# Tuning a nanobody against an acyl-CoA thioesterase

This site on an acyl-CoA thioesterase from Deinococci mixes exposed hydrocarbon with charge. Glutamates sit beside leucine and valine on a helix, with arginines in the neighbouring loops, so a binder covering the greasy parts must also contend with groups that are costly to take out of water.

All structures and binding changes here are computed predictions, not experimental observations.

Target sequence: MSDTAPLEQDPGAQPRGPVTSIDLQLRFGDTDALGHVNNAVYASYAELGRVDFVERLRLPAGSFILARLAMDFRRQVKLGERCRITTEVARLGTTSVTMRQVMYAEDEVACEFEAVAVWFDYAANRPVPIPPEARARLLGHD

Starting nanobody: EVQLVESGGGLVQAGGSLRLSCVASGIISSDNPMAWYRQPPGNERDWVATILRGVTAYADSVKGRFTVSRDNAKNTLYLQMNSLEPEDTATYYCWDYRRQIWGQGTLVTVSS

Structure prediction before any mutation:
Amino acid sequence: MSDTAPLEQDPGAQPRGPVTSIDLQLRFGDTDALGHVNNAVYASYAELGRVDFVERLRLPAGSFILARLAMDFRRQVKLGERCRITTEVARLGTTSVTMRQVMYAEDEVACEFEAVAVWFDYAANRPVPIPPEARARLLGHD
Amino acid sequence: EVQLVESGGGLVQAGGSLRLSCVASGIISSDNPMAWYRQPPGNERDWVATILRGVTAYADSVKGRFTVSRDNAKNTLYLQMNSLEPEDTATYYCWDYRRQIWGQGTLVTVSS
Repeated sequence: MSDTAPLEQDPGAQPRGPVTSIDLQLRFGDTDALGHVNNAVYASYAELGRVDFVERLRLPAGSFILARLAMDFRRQVKLGERCRITTEVARLGTTSVTMRQVMYAEDEVACEFEAVAVWFDYAANRPVPIPPEARARLLGHD
Repeated sequence: EVQLVESGGGLVQAGGSLRLSCVASGIISSDNPMAWYRQPPGNERDWVATILRGVTAYADSVKGRFTVSRDNAKNTLYLQMNSLEPEDTATYYCWDYRRQIWGQGTLVTVSS
């Protein structure tokens, strides 16, 4: 058997679990004076995508705290465009999950995100290991 | 100490509508995500809807029927529930993500 396409050269690069998508309802207050979505508001859209992801996996409310968010802006987004954000696990550590998110406007990539969230114990006020059941759900296992 | 108080629950026939309110005793910023959850009798608490700034997200089971909104001047979060079905019967709670606090809940019963 010969070599496969470049995307399949790394067996560990196969799908890593569930991918969720949520439609965004943009509002006038999200835009700046130039009619474009304010860059700070993109972080809010990404947060809603992560909330949806966590809730669809039926993880406890407030189980993660965001530790890092990187945003790569690919194009401006205007009020009235149909927008959605996808969320998936890119990497899973002992206390942390790295999520890849993509915001689409009119089915074009508008912004790409990398979010690192940590499982947080509010009583102890610190990150703790992700529970085994939560790890299984993040990886797409029952 | 900030408290959340839900109201507007009650008994309604299937197909009907209700509007729930969640009043916060302190200021809630538009930068503070707020949510509605519901707990059907004998079941776990399920996410319903979240609002952050003006952007909203909904559970699939309520999308198109429920609308979350907020009035920051009144420190109030709303849930407009239309086309109610018996499966919507639950105690509805509001949730403040930043403060990590729940309201007391308001019971909605939808009769067939």

Residues are numbered sequentially along each chain, not by an antibody scheme. Each mutant is made from the running best and compared with it.

## 1. L52Q

The CDR2 mutation L52Q is predicted to bind far better and becomes the running best. The binder's leucine lay against target Ser44 and Glu47; glutamine hydrogen-bonds to Glu47 and rests on target Leu48, plausibly giving a covered carboxylate the partner it lacked.

The pose also shifts, so the gain may not be purely local. Target Glu55 trades its contacts with binder Tyr37 for hydrogen bonds from binder Trp47 and Thr50. Thr50 leaves Leu48, and binder Pro33 meets target Val51.

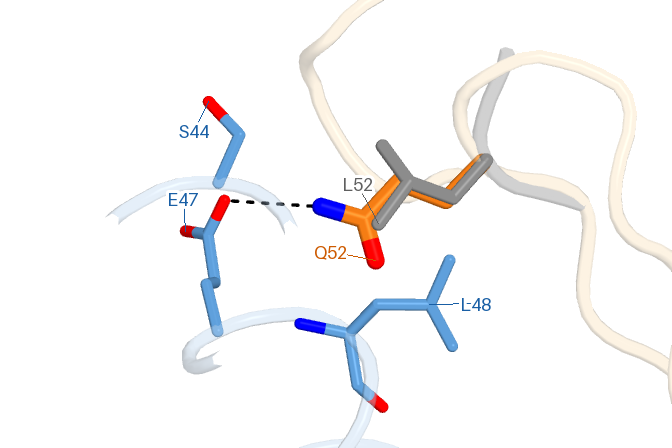
L52Q, with the old binder laid onto the new pose, shows the old side chain in gray, the new in orange, and target Ser44, Glu47 and Leu48 in blue. Dashes in these pictures mark polar contacts in a single prediction; some don't hold up in repeat predictions, and the text doesn't count them.

## 2. P33F

In CDR1, P33F ranks far worse. The binder's proline sits against target Glu47 and Val51, whereas the phenylalanine mutant cannot be placed reliably. There may be too little room for a large ring beside the helix.

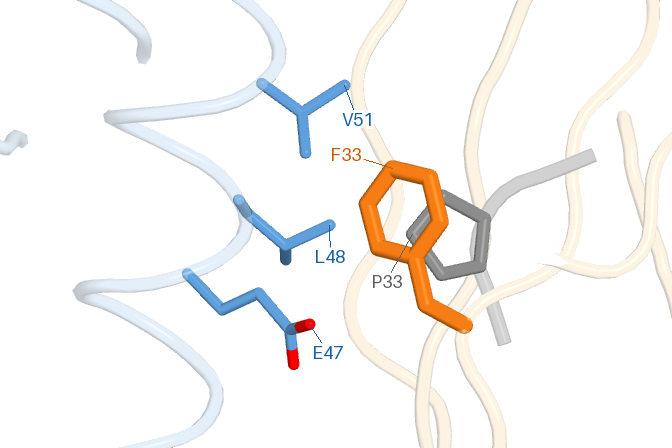
P33F is shown with target Glu47, Leu48 and Val51.

## 3. R53F

R53F, in CDR2, brings a large predicted loss. The binder's arginine forms a salt bridge with target Asp30 and touches Ser44. Phenylalanine lies against target Arg27, Ser44 and Tyr45, and binder Gln52 gains a hydrogen bond to the Ser44 backbone, but these apparently cannot replace the charge pair.

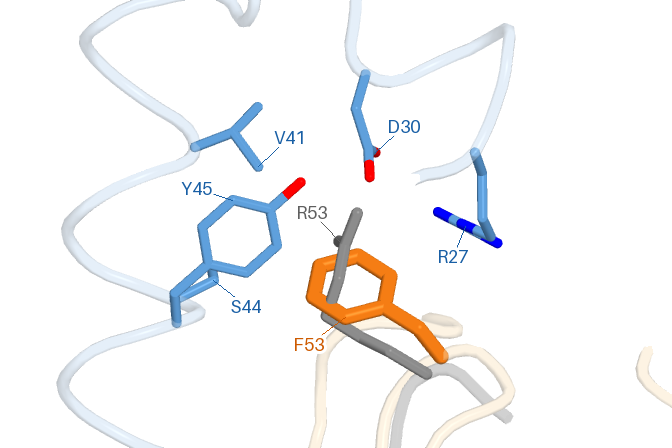
R53F is shown among target Arg27, Asp30, Ser44 and Tyr45.

## 4. P33V

P33V is predicted to bind worse. Valine keeps target Val51 but touches Leu48 in place of Glu47. Binder Tyr97 picks up Glu47 while losing its hydrogen bond to target Glu55, and a backbone hydrogen bond between binder Tyr58 and target Arg56 disappears. Since even a small replacement costs something, proline's shape or backbone constraint probably matters.

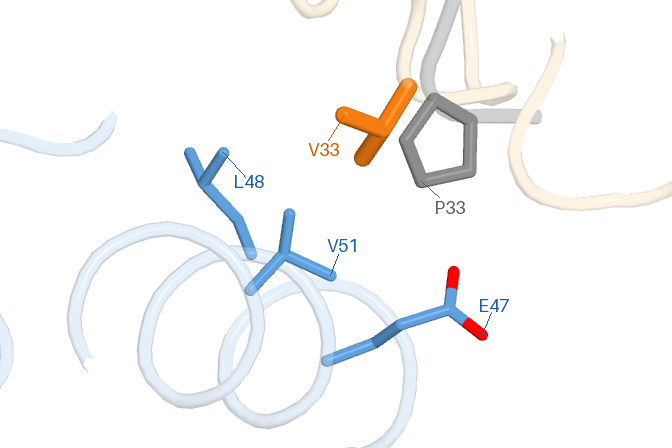
P33V appears beside target Glu47, Leu48 and Val51.

## 5. T50V

The CDR2 mutation T50V is predicted to destabilize the complex greatly. The binder's threonine both touches and hydrogen-bonds to target Glu55; with valine, no dependable pose emerges. The two side chains are nearly the same size, which suggests that the trouble is a methyl replacing a hydroxyl next to a carboxylate.

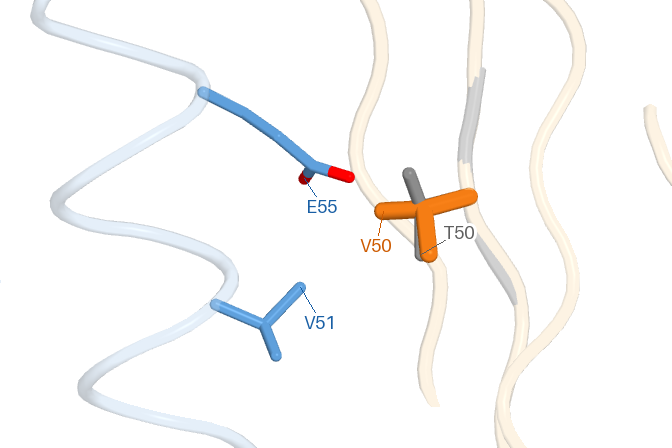
T50V, laid onto the earlier design's pose, is shown with target Val51 and Glu55.

## 6. V55N

V55N, also in CDR2, ranks about the same, and valine stays. The binder's valine contacts target Ile22, Leu24, Gln25 and Leu48. Asparagine keeps both leucines and hydrogen-bonds to the Gln25 backbone.

Elsewhere, binder Gln52 switches its hydrogen bond from target Glu47 to the Ser44 backbone, and binder Asp31 and Arg53 reach target Ser44 and Val41, respectively. The salt bridge from binder Asp46 to target Arg58 breaks. Gains and losses seem to cancel.

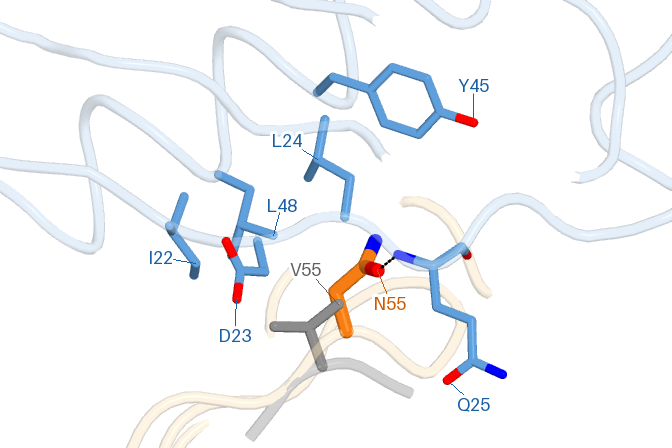
V55N is shown with target Ile22, Leu24, Gln25 and Leu48.

## 7. R98H

In CDR3, R98H gives a predicted gain and joins L52Q in the running best. The binder's arginine made a salt bridge with target Glu47; histidine hydrogen-bonds to that glutamate and also lies against it. A compact polar ring may fit here better than a long, flexible cation.

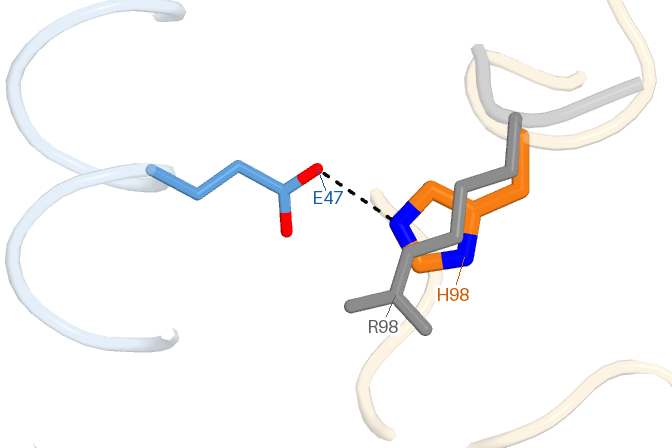
R98H is shown beside target Glu47.

## 8. Y97W

Next door, Y97W leaves the ranking essentially unchanged and is not kept. Like the binder's tyrosine, tryptophan touches target Val51 and hydrogen-bonds to Glu55. Its larger ring adds packing against target Val54 and Glu55, perhaps offset by binder Gln100 losing its packing against target Tyr122.

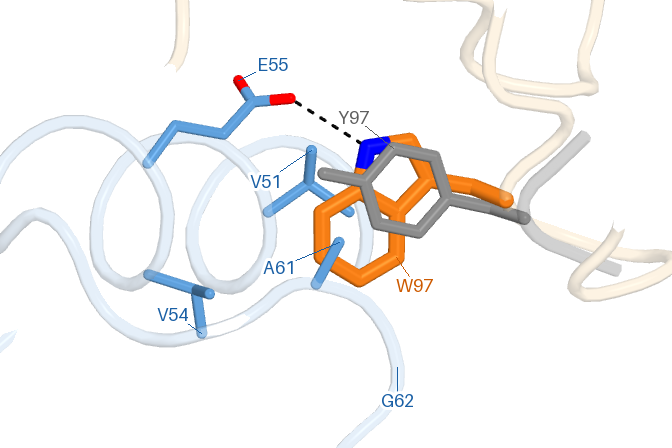
Y97W appears with target Val51, Val54, Glu55, Ala61 and Gly62.

## 9. V55Q

The V55Q mutant ranks lower. Glutamine retains target Gln25 and Leu48 but gives up valine's contacts with Ile22 and Leu24. Asparagine was tolerated, so polarity alone is an unlikely cause; the longer amide seems to fit less well and lacks asparagine's bond to the target backbone.

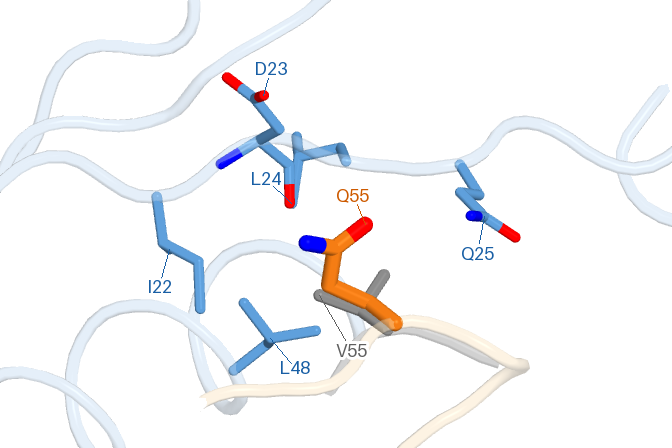
V55Q is shown among target Ile22, Leu24, Gln25 and Leu48.

## 10. S30D

S30D, in CDR1, is predicted to bind about as well, and serine is retained. The binder's hydrogen bond to target Arg27 becomes a salt bridge. The added attraction may only just repay the cost of partly dehydrating the charges.

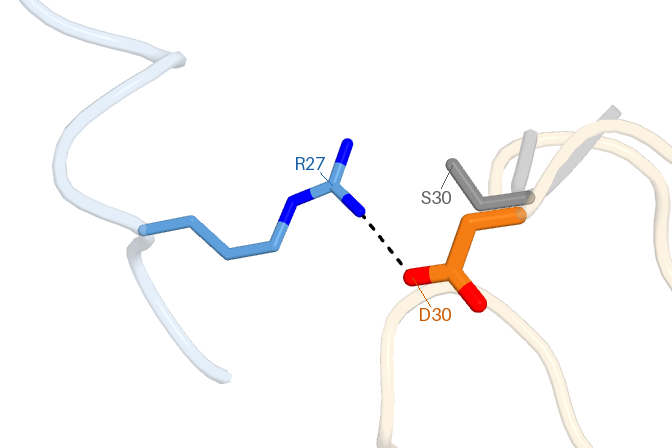
S30D is shown beside target Arg27.

## 11. Q52R

A large predicted loss follows from Q52R. The binder's glutamine hydrogen-bonds to target Glu47 and touches Leu48, while the arginine mutant has no trustworthy placement. Arginine could in principle pair with the glutamate, but it may be too long for this spot.

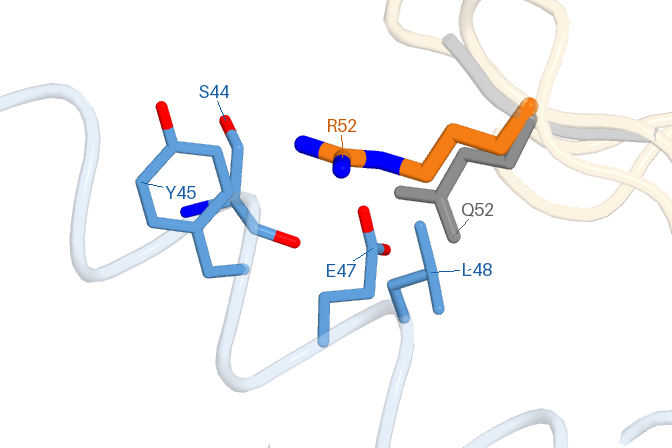
Q52R, laid onto the earlier design's pose, is shown with target Ser44, Tyr45, Glu47 and Leu48.

## 12. R53Y

R53Y is predicted to destabilize the complex. Tyrosine still touches and hydrogen-bonds to target Arg27, but lacks arginine's salt bridge to target Asp30 and its contact with Ser44. Binder Gln52 also exchanges target Glu47 for the Ser44 backbone, and binder Pro33 leaves target Val51. Both aromatic replacements forfeit the charge pair, which strengthens the case that it matters.

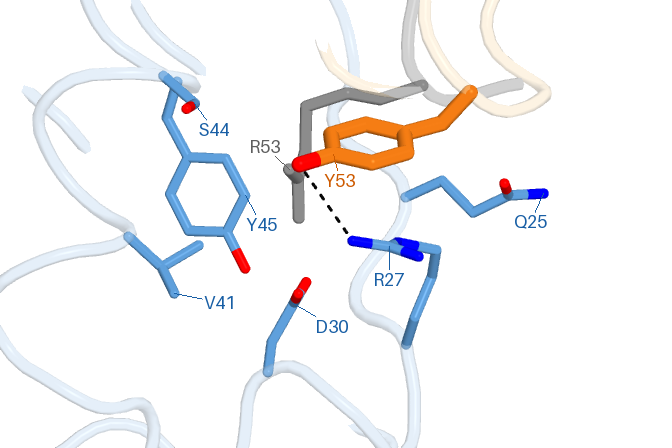
R53Y appears among target Arg27, Asp30, Ser44 and Tyr45.

## 13. A35L

The CDR1 mutation A35L ranks about level with the running best and is not carried forward. The binder's alanine only grazes target Glu55, whereas leucine reaches both Val51 and Glu55. That glutamate regains binder Tyr37 but loses its hydrogen bonds from binder Trp47 and Thr50. Binder Pro33 leaves Val51, and binder Gln52 bonds to the target's Ser44 backbone. The extra bulk seems merely to redistribute contacts.

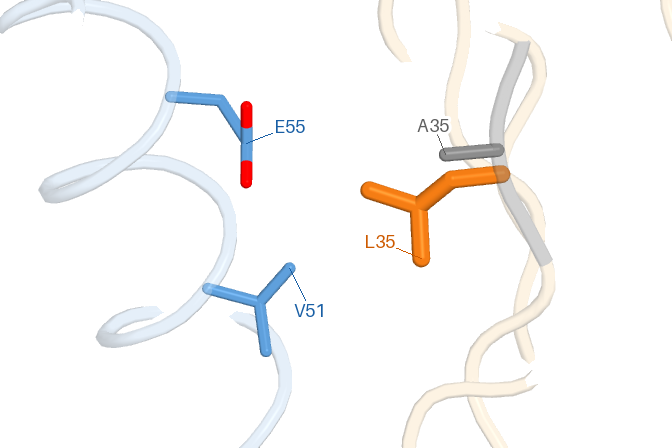
A35L is shown with target Val51 and Glu55.

## 14. P33R

With P33R, the nanobody is predicted to bind far worse. Proline's contacts with target Glu47 and Val51 give way to a pose too uncertain to interpret. Aromatic, branched and charged replacements all lose here, consistent with a need for proline's compact ring.

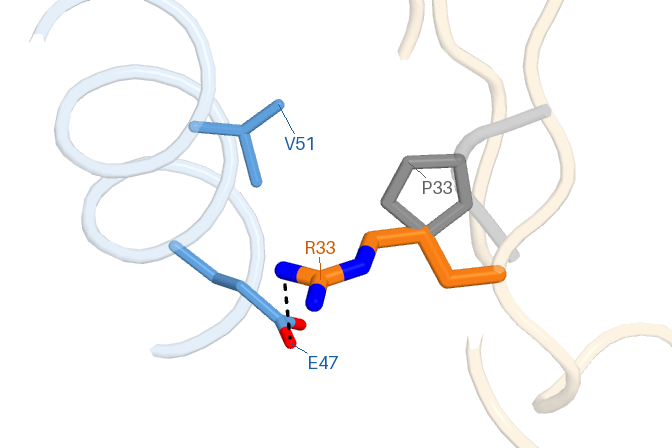
P33R is shown beside target Glu47 and Val51.

## 15. H98F

H98F ranks far lower. The binder's histidine both touches and hydrogen-bonds to target Glu47, and the phenylalanine mutant settles into no convincing pose. A ring alone is apparently insufficient, since arginine and histidine both offer the carboxylate a polar partner and phenylalanine cannot.

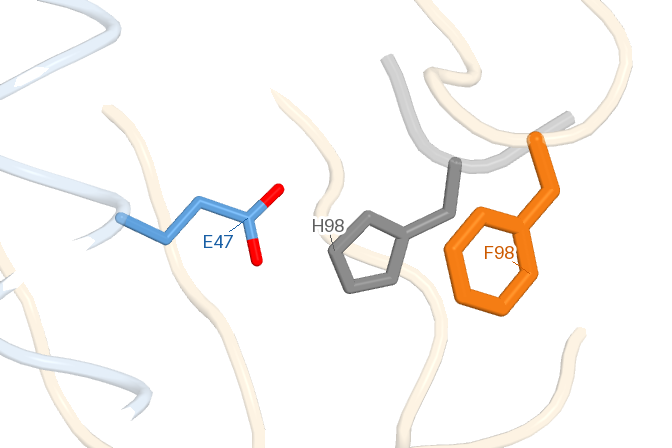
H98F appears next to target Glu47.

## What this target wants

The best design overall carries L52Q and R98H. It is predicted to bind far better than the starting nanobody, and its interface is modelled with confidence.

Final sequence: EVQLVESGGGLVQAGGSLRLSCVASGIISSDNPMAWYRQPPGNERDWVATIQRGVTAYADSVKGRFTVSRDNAKNTLYLQMNSLEPEDTATYYCWDYHRQIWGQGTLVTVSS

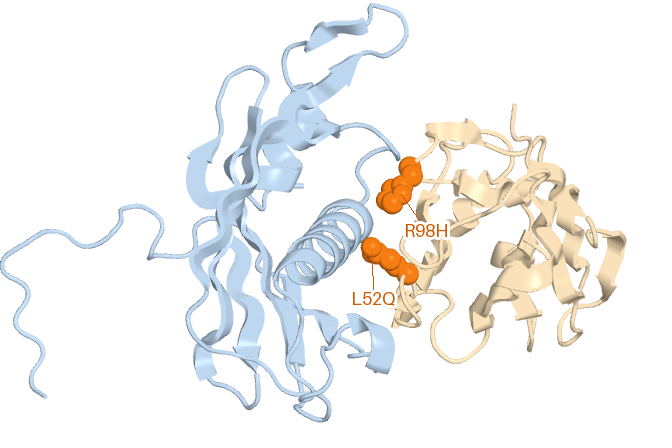
The whole final complex shows the target in pale blue and the binder in pale orange, with the L52Q and R98H side chains as orange spheres.

The predictions favor well-fitted hydrogen-bond donors around the target's helical glutamates: binder Gln52 and His98 for Glu47, and binder Trp47, Thr50 and Tyr97 for Glu55. They also favor binder Arg53 paired with target Asp30, and binder Pro33 against target Val51. Binder position 55 suits a short side chain, valine or asparagine, against target Leu24 and Leu48.

On the binder, they argue against purely hydrophobic side chains at 50, 52 and 98, arginine at 52, aromatics at 53, glutamine at 55 and replacing Pro33. Extra bulk at 35 or 97 and a negative charge at 30 are tolerated but bring no predicted gain.